Biochemist: Let's begin with the two chains. The target is an HTH arsR-type domain-containing protein from Archaea, and the binder is an 81-residue minibinder.
Target sequence: MRNVNRGLASRSKIIDAMEKGKTRINEISEKTGLTESCVSHHLRLLLRQRVVSSAVVGRGNRWSLTKYGQEKLG
Starting binder sequence: QQYKFEIKSDEDALRQLAELYKKGASPGMYAGLVDSAVELGDYRLAKKIAERILKKYPDDEEIQDMGGASALEAETLIALQ

Predicted starting complex, target first:
């Protein structure tokens, strides 16, 4: 029970950071206070759910909300 | 940074989980094992691994966060089969 709520809160924090323009794991980690490992894990879950997408831009991945992910927030 | 595991069977995956316990693996390694089971489409295995990790480390907030999220995903995927 508690671990489900904790994971859902972290997922919400990550989505909020992305809405505010954060696209990289280190930026999302800094904004949310979550570790990079935790952010990376949630992003992979969100990727499988098609809420986010990832693209290699330069030397790293940029993560963004899909249209589906934006609609689920609204 | 994702850890990937080659899983040859459910029994093999549980053996690998036991080895991770011995070495005191990071939350990312545990998450990687669960993710590897999901990538195979073995969602019941993914759920089992996630639930065992959650029970093993009841006071580790990072593991509870990541493992709880994984357990919920696995349960959802089982329901969608």
């Amino acid at each position: 029970m508690r671990n489900v709520n904790r994971g859902l809160a972290s997922r919400s924090k990550i989505i909020d950071a992305m809405e505010k323009g954060k696209t990289r794991i280190n930026e999302i980690s800094e904004k949310t206070g979550l570790t990079e490992s935790c952010v990376s894990h949630h992003l992979r879950l969100l990727l499988r759910q098609r809420v986010v997408s990832s693209a290699v831009v330069g030397r790293g991945n940029r993560w963004s909300l899909t249209k589906y992910g934006q609609e689920k927030l609204g | 940074q994702q850890y990937k595991f080659e899983i040859k069977s459910d029994e093999d995956a549980l053996r690998q989980l036991a080895e991770l316990y011995k070495k005191g693996a990071s939350p990312g390694m545990y998450a990687g094992l669960v993710d590897s089971a999901v990538e195979l489409g073995d969602y019941r295995l993914a759920k089992k691994i996630a639930e065992r990790i959650l029970k093993k480390y009841p006071d580790d907030e990072e593991i509870q966060d990541m493992g709880g999220a994984s357990a919920l995903e696995a349960e959802t995927l089982i329901a969608l089969q």
How does the starting design sit?

Structural biologist: Mostly through binder helix 4, which runs along target helices and loops. Binder E62 hydrogen-bonds to target T35, Q64 to N3, D65 to S10 and H42, and S70 to H41. M66 lies against S37, C38 and H41, and its backbone hydrogen-bonds to H41. E73 forms a salt bridge with R48. Helix 2 adds A31 against H41, V38 against R48, and D35 in salt bridges with R44 and R48. In the loop before it, Q2 rests on R44. All of this, including every effect on binding we discuss, is estimated from modelled structures and has not been tested by experiment.

Biochemist: The first substitution is Y21L, in binder helix 1. What does Y21 touch?

Structural biologist: Nothing on the target, at least not steadily. Y21L is predicted to strengthen binding, so it becomes the working design. L21 has no steady target contact either. The one gain is elsewhere, where binder D65 now also lies against target C38. The contacts don't really explain the improvement; any benefit from L21 itself is probably indirect.

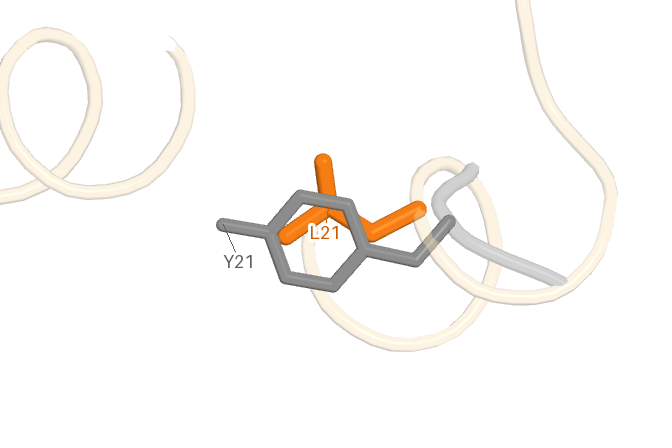
Close-up of Y21L, with the old side chain in gray and the new one in orange; no target residue (blue) is close enough to be drawn. Each close-up shows one of several predicted models, with close polar atoms joined by dashes; only those that persist from model to model count as bonds in the text.

Biochemist: Next is A69M in helix 4. What does the alanine do there?

Structural biologist: Very little: A69 just grazes target H42 and L45. With methionine, binding is predicted to strengthen again, and the working design now carries Y21L and A69M. M69 covers G7, L8 and H42, and binder E61 picks up a salt bridge with R6. A few contacts go, including D65 with C38. The likely reason is size: a longer nonpolar side chain fills space that alanine leaves open.

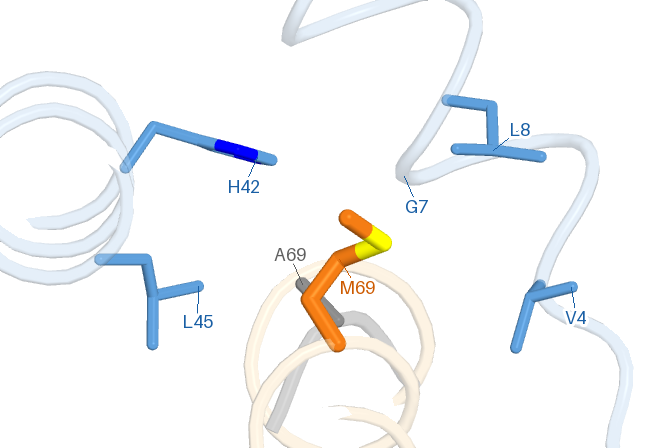
Close-up of A69M, with target residues V4, G7, L8, H42 and L45.

Biochemist: Now a pair in helix 4, E61D+E73K. What do the two glutamates hold?

Structural biologist: E61 lies against target R6 and forms a salt bridge with it. E73 touches L45 and forms a salt bridge with R48. The pair is predicted to weaken binding greatly, so the working design stays as it was. The model gives no dependable placement for this variant, so there are no new contacts to read. K73 would put a positive charge near R48, which is a plausible problem, but the pair can't be split into separate effects.

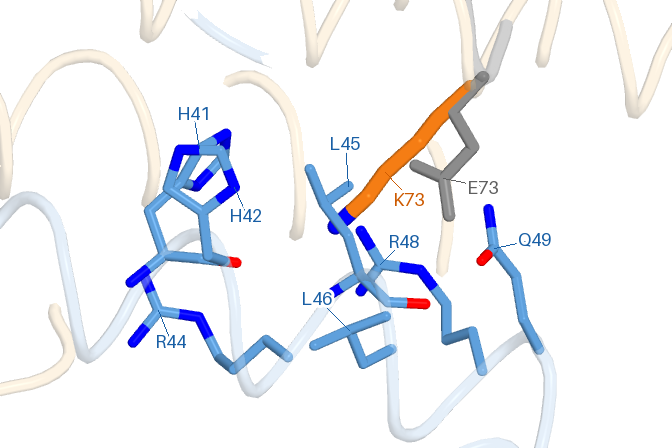
Close-up of E73K, laid onto the earlier design's pose, with target residues H41, H42, R44, L45, L46, R48 and Q49.

Biochemist: E61V takes that first position alone, replacing the charge that meets R6 with a nonpolar side chain.

Structural biologist: Here predicted binding is essentially unchanged, and the substitution isn't carried forward. V61 still rests against R6 but has lost the salt bridge. That suggests the charge pair adds little here, perhaps because contact with R6 is kept.

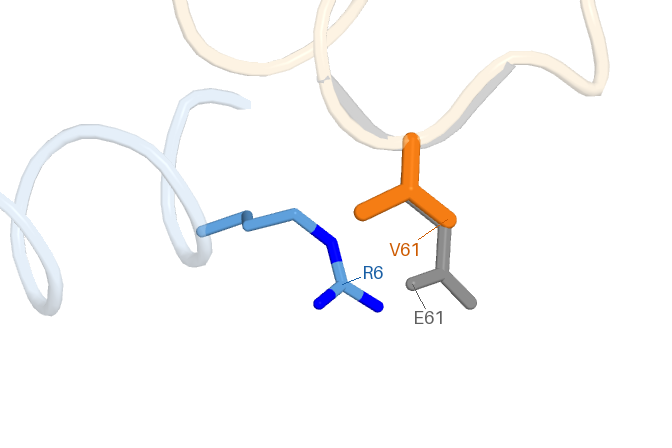
Close-up of E61V, with target residue R6.

Biochemist: The next design is E51W+S70Q, one substitution in helix 3 and one in helix 4. What are the starting contacts?

Structural biologist: E51 makes only marginal contact with target R2, while S70 hydrogen-bonds to H41. Together, the substitutions are predicted to weaken binding by a wide margin, and the working design stands. The binder's placement is too uncertain to say what W51 or Q70 touches. Both new side chains are larger, so crowding is possible, but nothing shows which one matters.

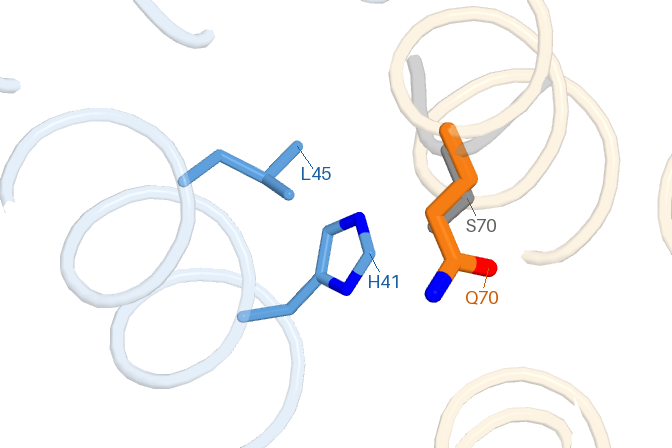
Close-up of S70Q, with target residues H41 and L45.

Biochemist: G28N is in helix 2. Is glycine doing anything at the interface?

Structural biologist: Only a slight brush with target S37. Even so, G28N is predicted to weaken binding severely, and it is dropped. N28 makes the same slight contact. Around it, D65 trades its hydrogen bond to H42 for a salt bridge with R6, and E61 no longer rests on R6. Those shifts don't account for so large a loss, so the cause stays open.

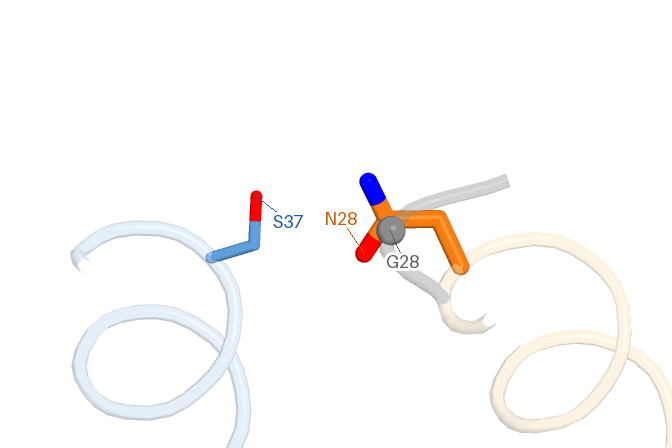
Close-up of G28N, with target residue S37.

Biochemist: Then E62T+L72M, both in helix 4. What do E62 and L72 contribute?

Structural biologist: E62 lies against target T35 and hydrogen-bonds to it; L72 makes slight contact with V4. A large loss of binding is predicted, so neither substitution is kept. M72 does settle more fully against V4, but T62 has no steady target contact. Threonine is shorter and uncharged, which may be why T35 is lost, though this pair alone can't assign the blame.

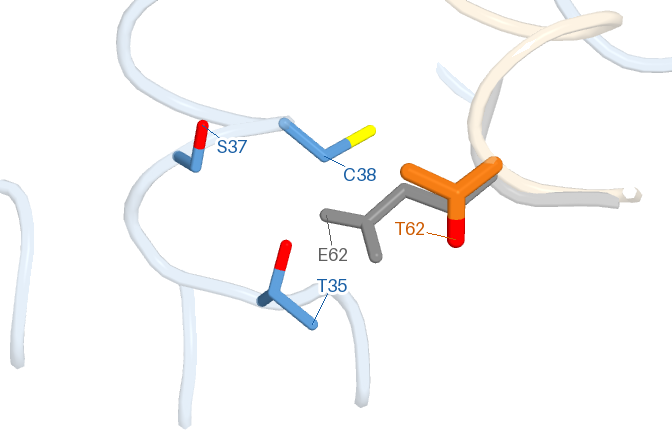
Close-up of E62T, with target residues T35, S37 and C38.

Biochemist: V38F+E61D joins helix 2 to helix 4. V38 sits on target R48, and E61 is paired with R6.

Structural biologist: This design, too, is predicted to bind far more weakly, and the working design remains. D61 keeps both its contact and its salt bridge with R6. F38 touches L45 as well as R48, yet E73 gives up its salt bridge with R48 and turns to Q49, and M66 leaves S37. The bulk of phenylalanine may disturb its surroundings, but with two substitutions that is only an inference.

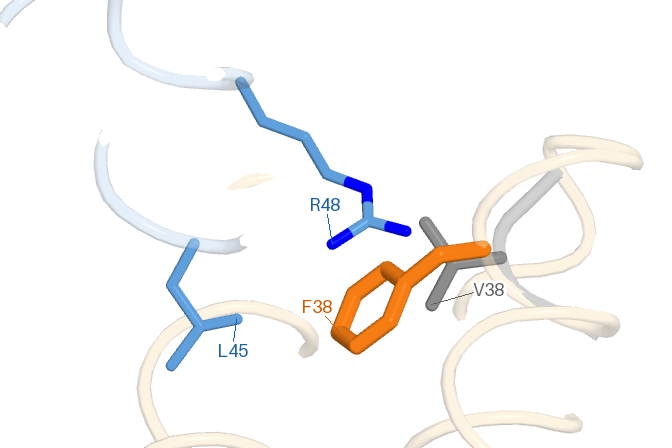
Close-up of V38F, with target residues L45 and R48.

Biochemist: E62S changes the T35-facing glutamate by itself. What follows?

Structural biologist: Binding is predicted to weaken drastically, and the substitution is rejected. The variant has no reliable pose, so S62's contacts are unknown. Since nothing else changes, though, the loss belongs to this position. Serine is small and uncharged, and probably can't replace what glutamate does at T35.

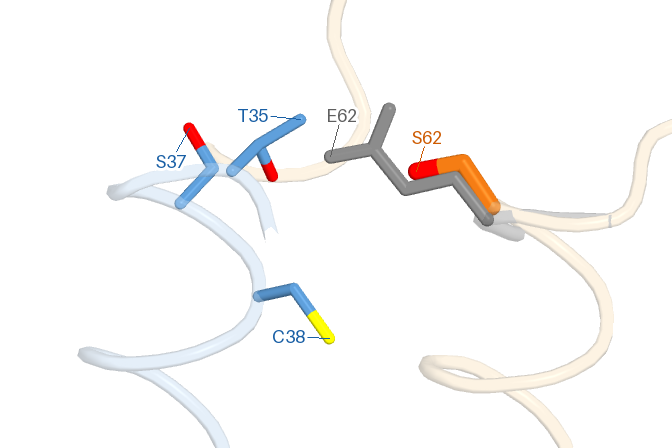
Close-up of E62S, laid onto the earlier design's pose, with target residues T35, S37 and C38.

Biochemist: Q2K+E62N comes next. Q2 is the loop residue resting on target R44, and E62 is again the partner of T35.

Structural biologist: The prediction is a heavy loss of binding, so the working design is unchanged. Once more the placement is too unsure to read contacts. Asparagine, like serine, is shorter than glutamate and has no charge, so it may fail for the same reason. K2 would also bring a positive charge towards R44, and its share can't be separated.

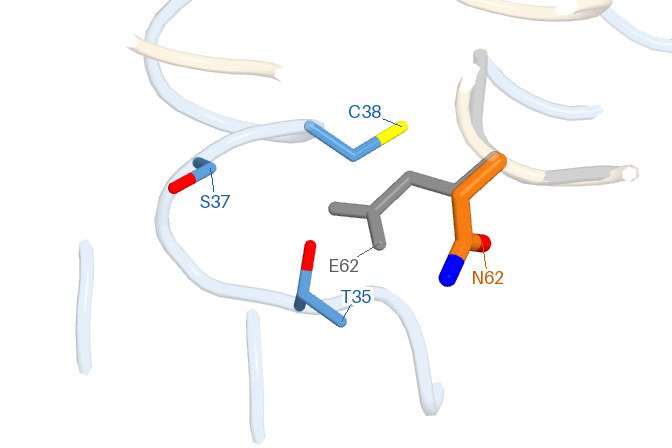
Close-up of E62N, laid onto the earlier design's pose, with target residues T35, S37 and C38.

Biochemist: Q2E+V38Y touches Q2 again, this time with a negative charge near R44, and puts an aromatic residue at V38, which rests on R48.

Structural biologist: Much weaker binding is predicted, and the pair is set aside. On charge alone, E2 ought to suit R44, but the model doesn't place this variant with confidence. Tyrosine is much larger than valine, so crowding at position 38 is a reasonable suspicion, not a demonstrated cause.

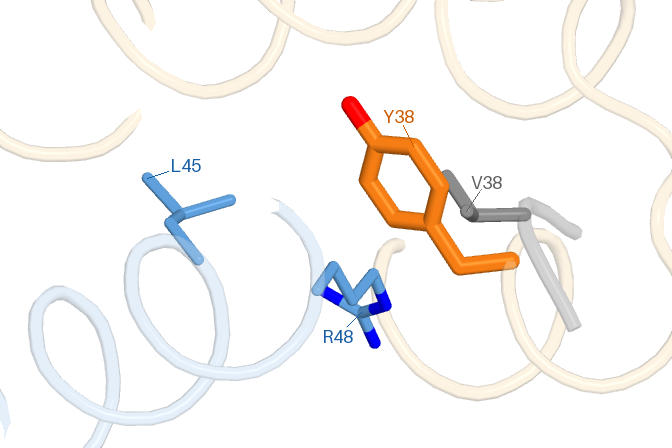
Close-up of V38Y, with target residues L45 and R48.

Biochemist: G67F+G68S replaces two neighboring glycines in helix 4. Do they touch the target?

Structural biologist: G67 has no steady contact, and G68 only skims target R2 and V4. The pair is predicted to strengthen binding, and both substitutions join Y21L and A69M in the working design. F67 now lies against H41, and S68 sits more firmly against R2 and V4. M69 also reaches V4, and E75 forms a salt bridge with R2. Side chains where there were none probably add contact surface, but the two can't be credited separately.

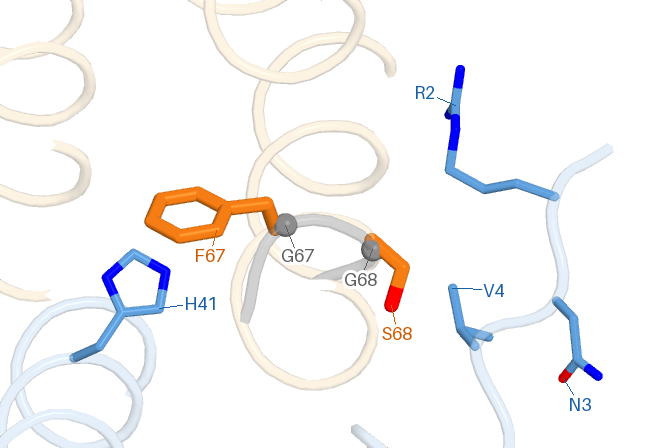
Close-up of G67F+G68S, with target residues R2, N3, V4 and H41.

Biochemist: M66L swaps one nonpolar residue for another in helix 4. M66 covers target S37, C38 and H41, with its backbone hydrogen-bonded to H41.

Structural biologist: Even this mild change is predicted to weaken binding, so M66 stays. L66 keeps C38, H41 and the backbone hydrogen bond, but loses S37. Nearby, A31 leaves H41, E62 no longer rests on T35, and M69 leaves V4. Leucine's shorter reach may fill this spot less well.

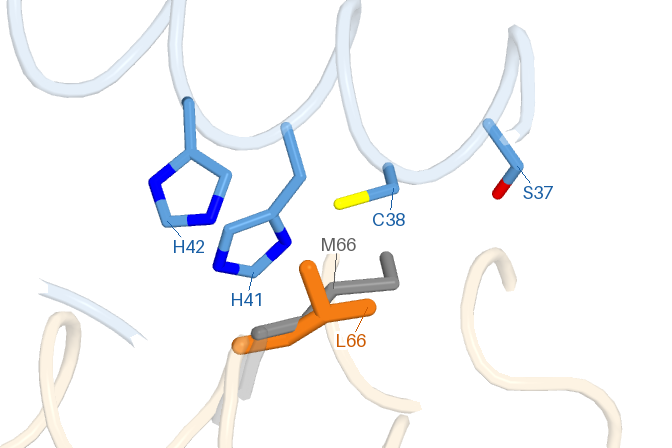
Close-up of M66L, with target residues S37, C38, H41 and H42.

Biochemist: E61S returns to the residue that pairs with R6, now with a small polar side chain.

Structural biologist: Predicted binding barely moves, and the working design keeps E61. S61 still touches R6, without the salt bridge. As with valine, losing the charge seems to cost little.

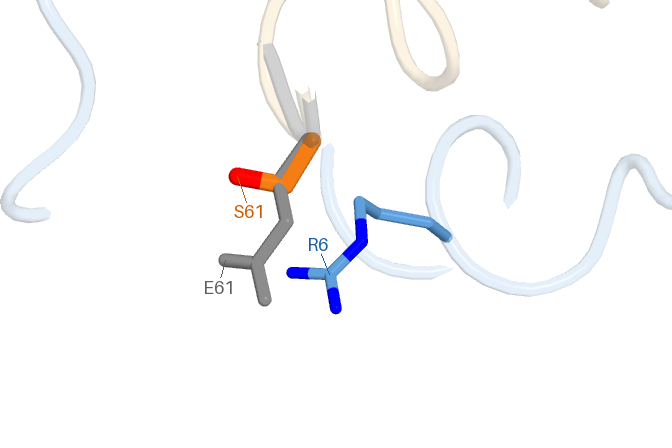
Close-up of E61S, with target residue R6.

Biochemist: F67R+E73Q changes the phenylalanine now resting on target H41 and the glutamate that touches L45 and pairs with R48.

Structural biologist: The two together are predicted to weaken binding very strongly, and neither is adopted. The pose is too uncertain to list new contacts. Q73 has no charge to offer R48, and R67 gives up an aromatic ring beside H41. Either could matter, and this design can't say which.

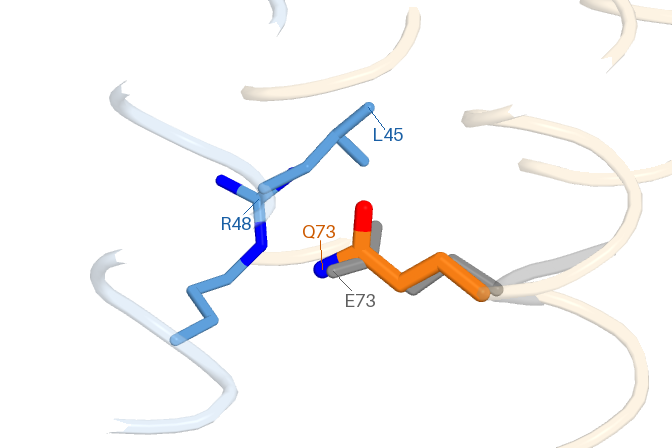
Close-up of E73Q, laid onto the earlier design's pose, with target residues L45 and R48.

Biochemist: L54W+D65Q pairs helix 3 with helix 4. L54 has a faint contact with target R2, while D65 lies against R6 and hydrogen-bonds to S10 and H42.

Structural biologist: Binding is predicted to drop sharply, so the working design holds. No trustworthy placement emerges for W54 or Q65. Glutamine removes a negative charge close to R6, which may hurt, but the bulky tryptophan arrives at the same time.

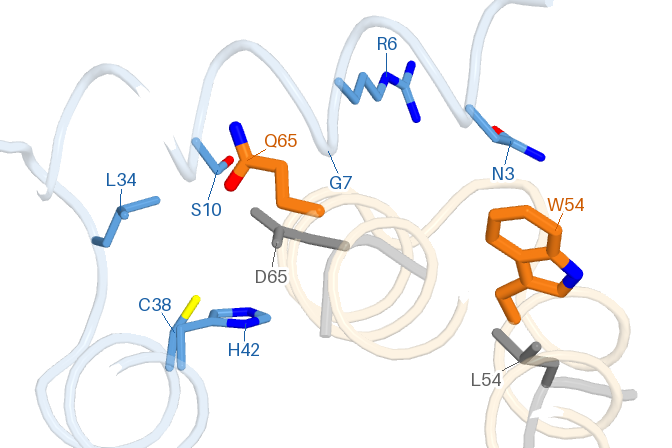
Close-up of L54W+D65Q, with target residues N3, R6, G7, S10, L34, C38 and H42.

Biochemist: M66R puts a long, charged side chain where M66 meets S37, C38 and H41.

Structural biologist: Here the predicted weakening is large, more so than with leucine, and M66 is retained. R66 still touches C38 and H41, keeps the backbone hydrogen bond, and even adds a side-chain one to H41. But it sits close to target R44, and Q2 loses its contact with that residue. A31 also leaves H41, and E62 loses its hydrogen bond to T35. Repulsion between like charges is the likely reason.

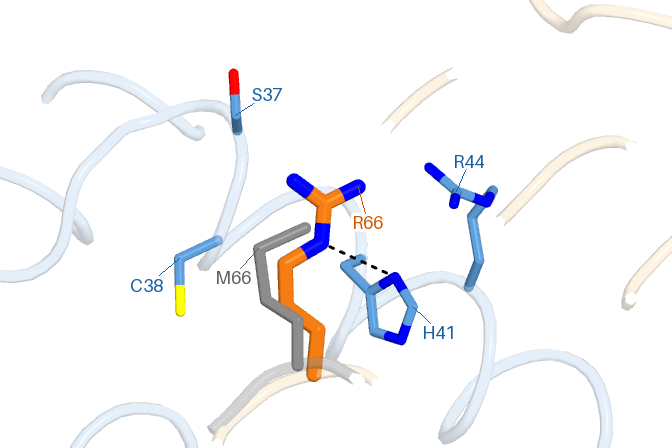
Close-up of M66R, with target residues S37, C38, H41 and R44.

Biochemist: And E61Y, which sets an aromatic ring against R6 in place of the charge?

Structural biologist: No real change in binding is predicted, so E61 remains. Y61 rests on R6 without a salt bridge. Valine, serine and tyrosine all keep that contact, which may be enough at this position.

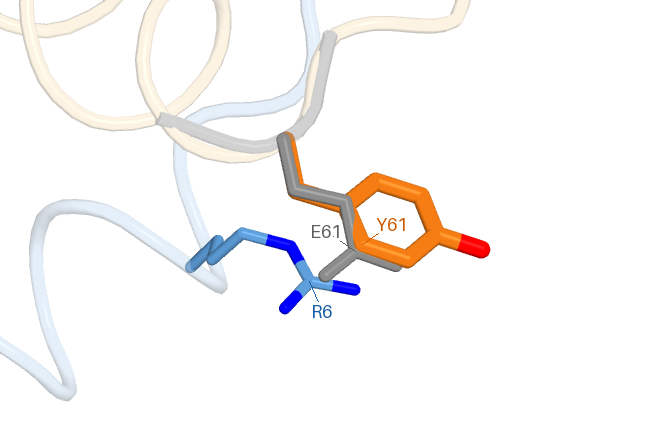
Close-up of E61Y, with target residue R6.

Biochemist: So which design is the overall best?

Structural biologist: The one carrying Y21L, A69M, G67F and G68S, which is predicted to bind far more strongly than the starting design.
Final binder sequence: QQYKFEIKSDEDALRQLAELLKKGASPGMYAGLVDSAVELGDYRLAKKIAERILKKYPDDEEIQDMFSMSALEAETLIALQ

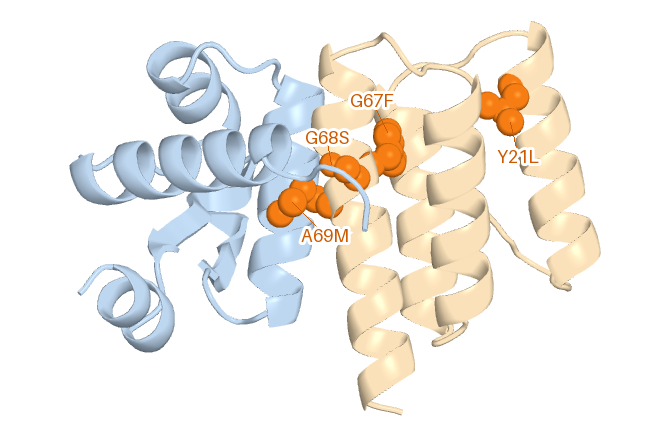
The whole final complex, with the target in pale blue, the binder in pale orange, and the side chains that differ from the start as orange spheres.

Biochemist: What does this target want from a binder, then?

Structural biologist: The predictions favor a helix like binder helix 4, with nonpolar and acidic side chains each in their place. Position 66 wants methionine against S37, C38 and H41: leucine is predicted to be worse, and arginine, close to R44, worse still. Position 69 gains from a long nonpolar side chain over G7, L8 and H42. At 67 and 68, phenylalanine and serine look better than two glycines, but only as a pair.

Biochemist: And the charged positions?

Structural biologist: The target offers R2, R6, R44 and R48, so acidic residues fit well around them, as D35, E73 and E75 do. Keep glutamate at 62, facing T35; serine alone is predicted to cost a great deal there, and threonine and asparagine fail in pairs. Position 61 is forgiving, as long as something still touches R6. Keeping D65 and E73 is prudent, though their replacements were only modelled alongside other changes.

Biochemist: What should a designer avoid?

Structural biologist: Adding positive charge near R44 is a poor bet, and probably near R48 too. Large aromatics at V38 appear only in failing pairs, so they are suspect, not excluded. G28 is best left as glycine, even though its contacts don't say why. And Y21L is a reminder that a position with no steady target contact can still matter in the predictions.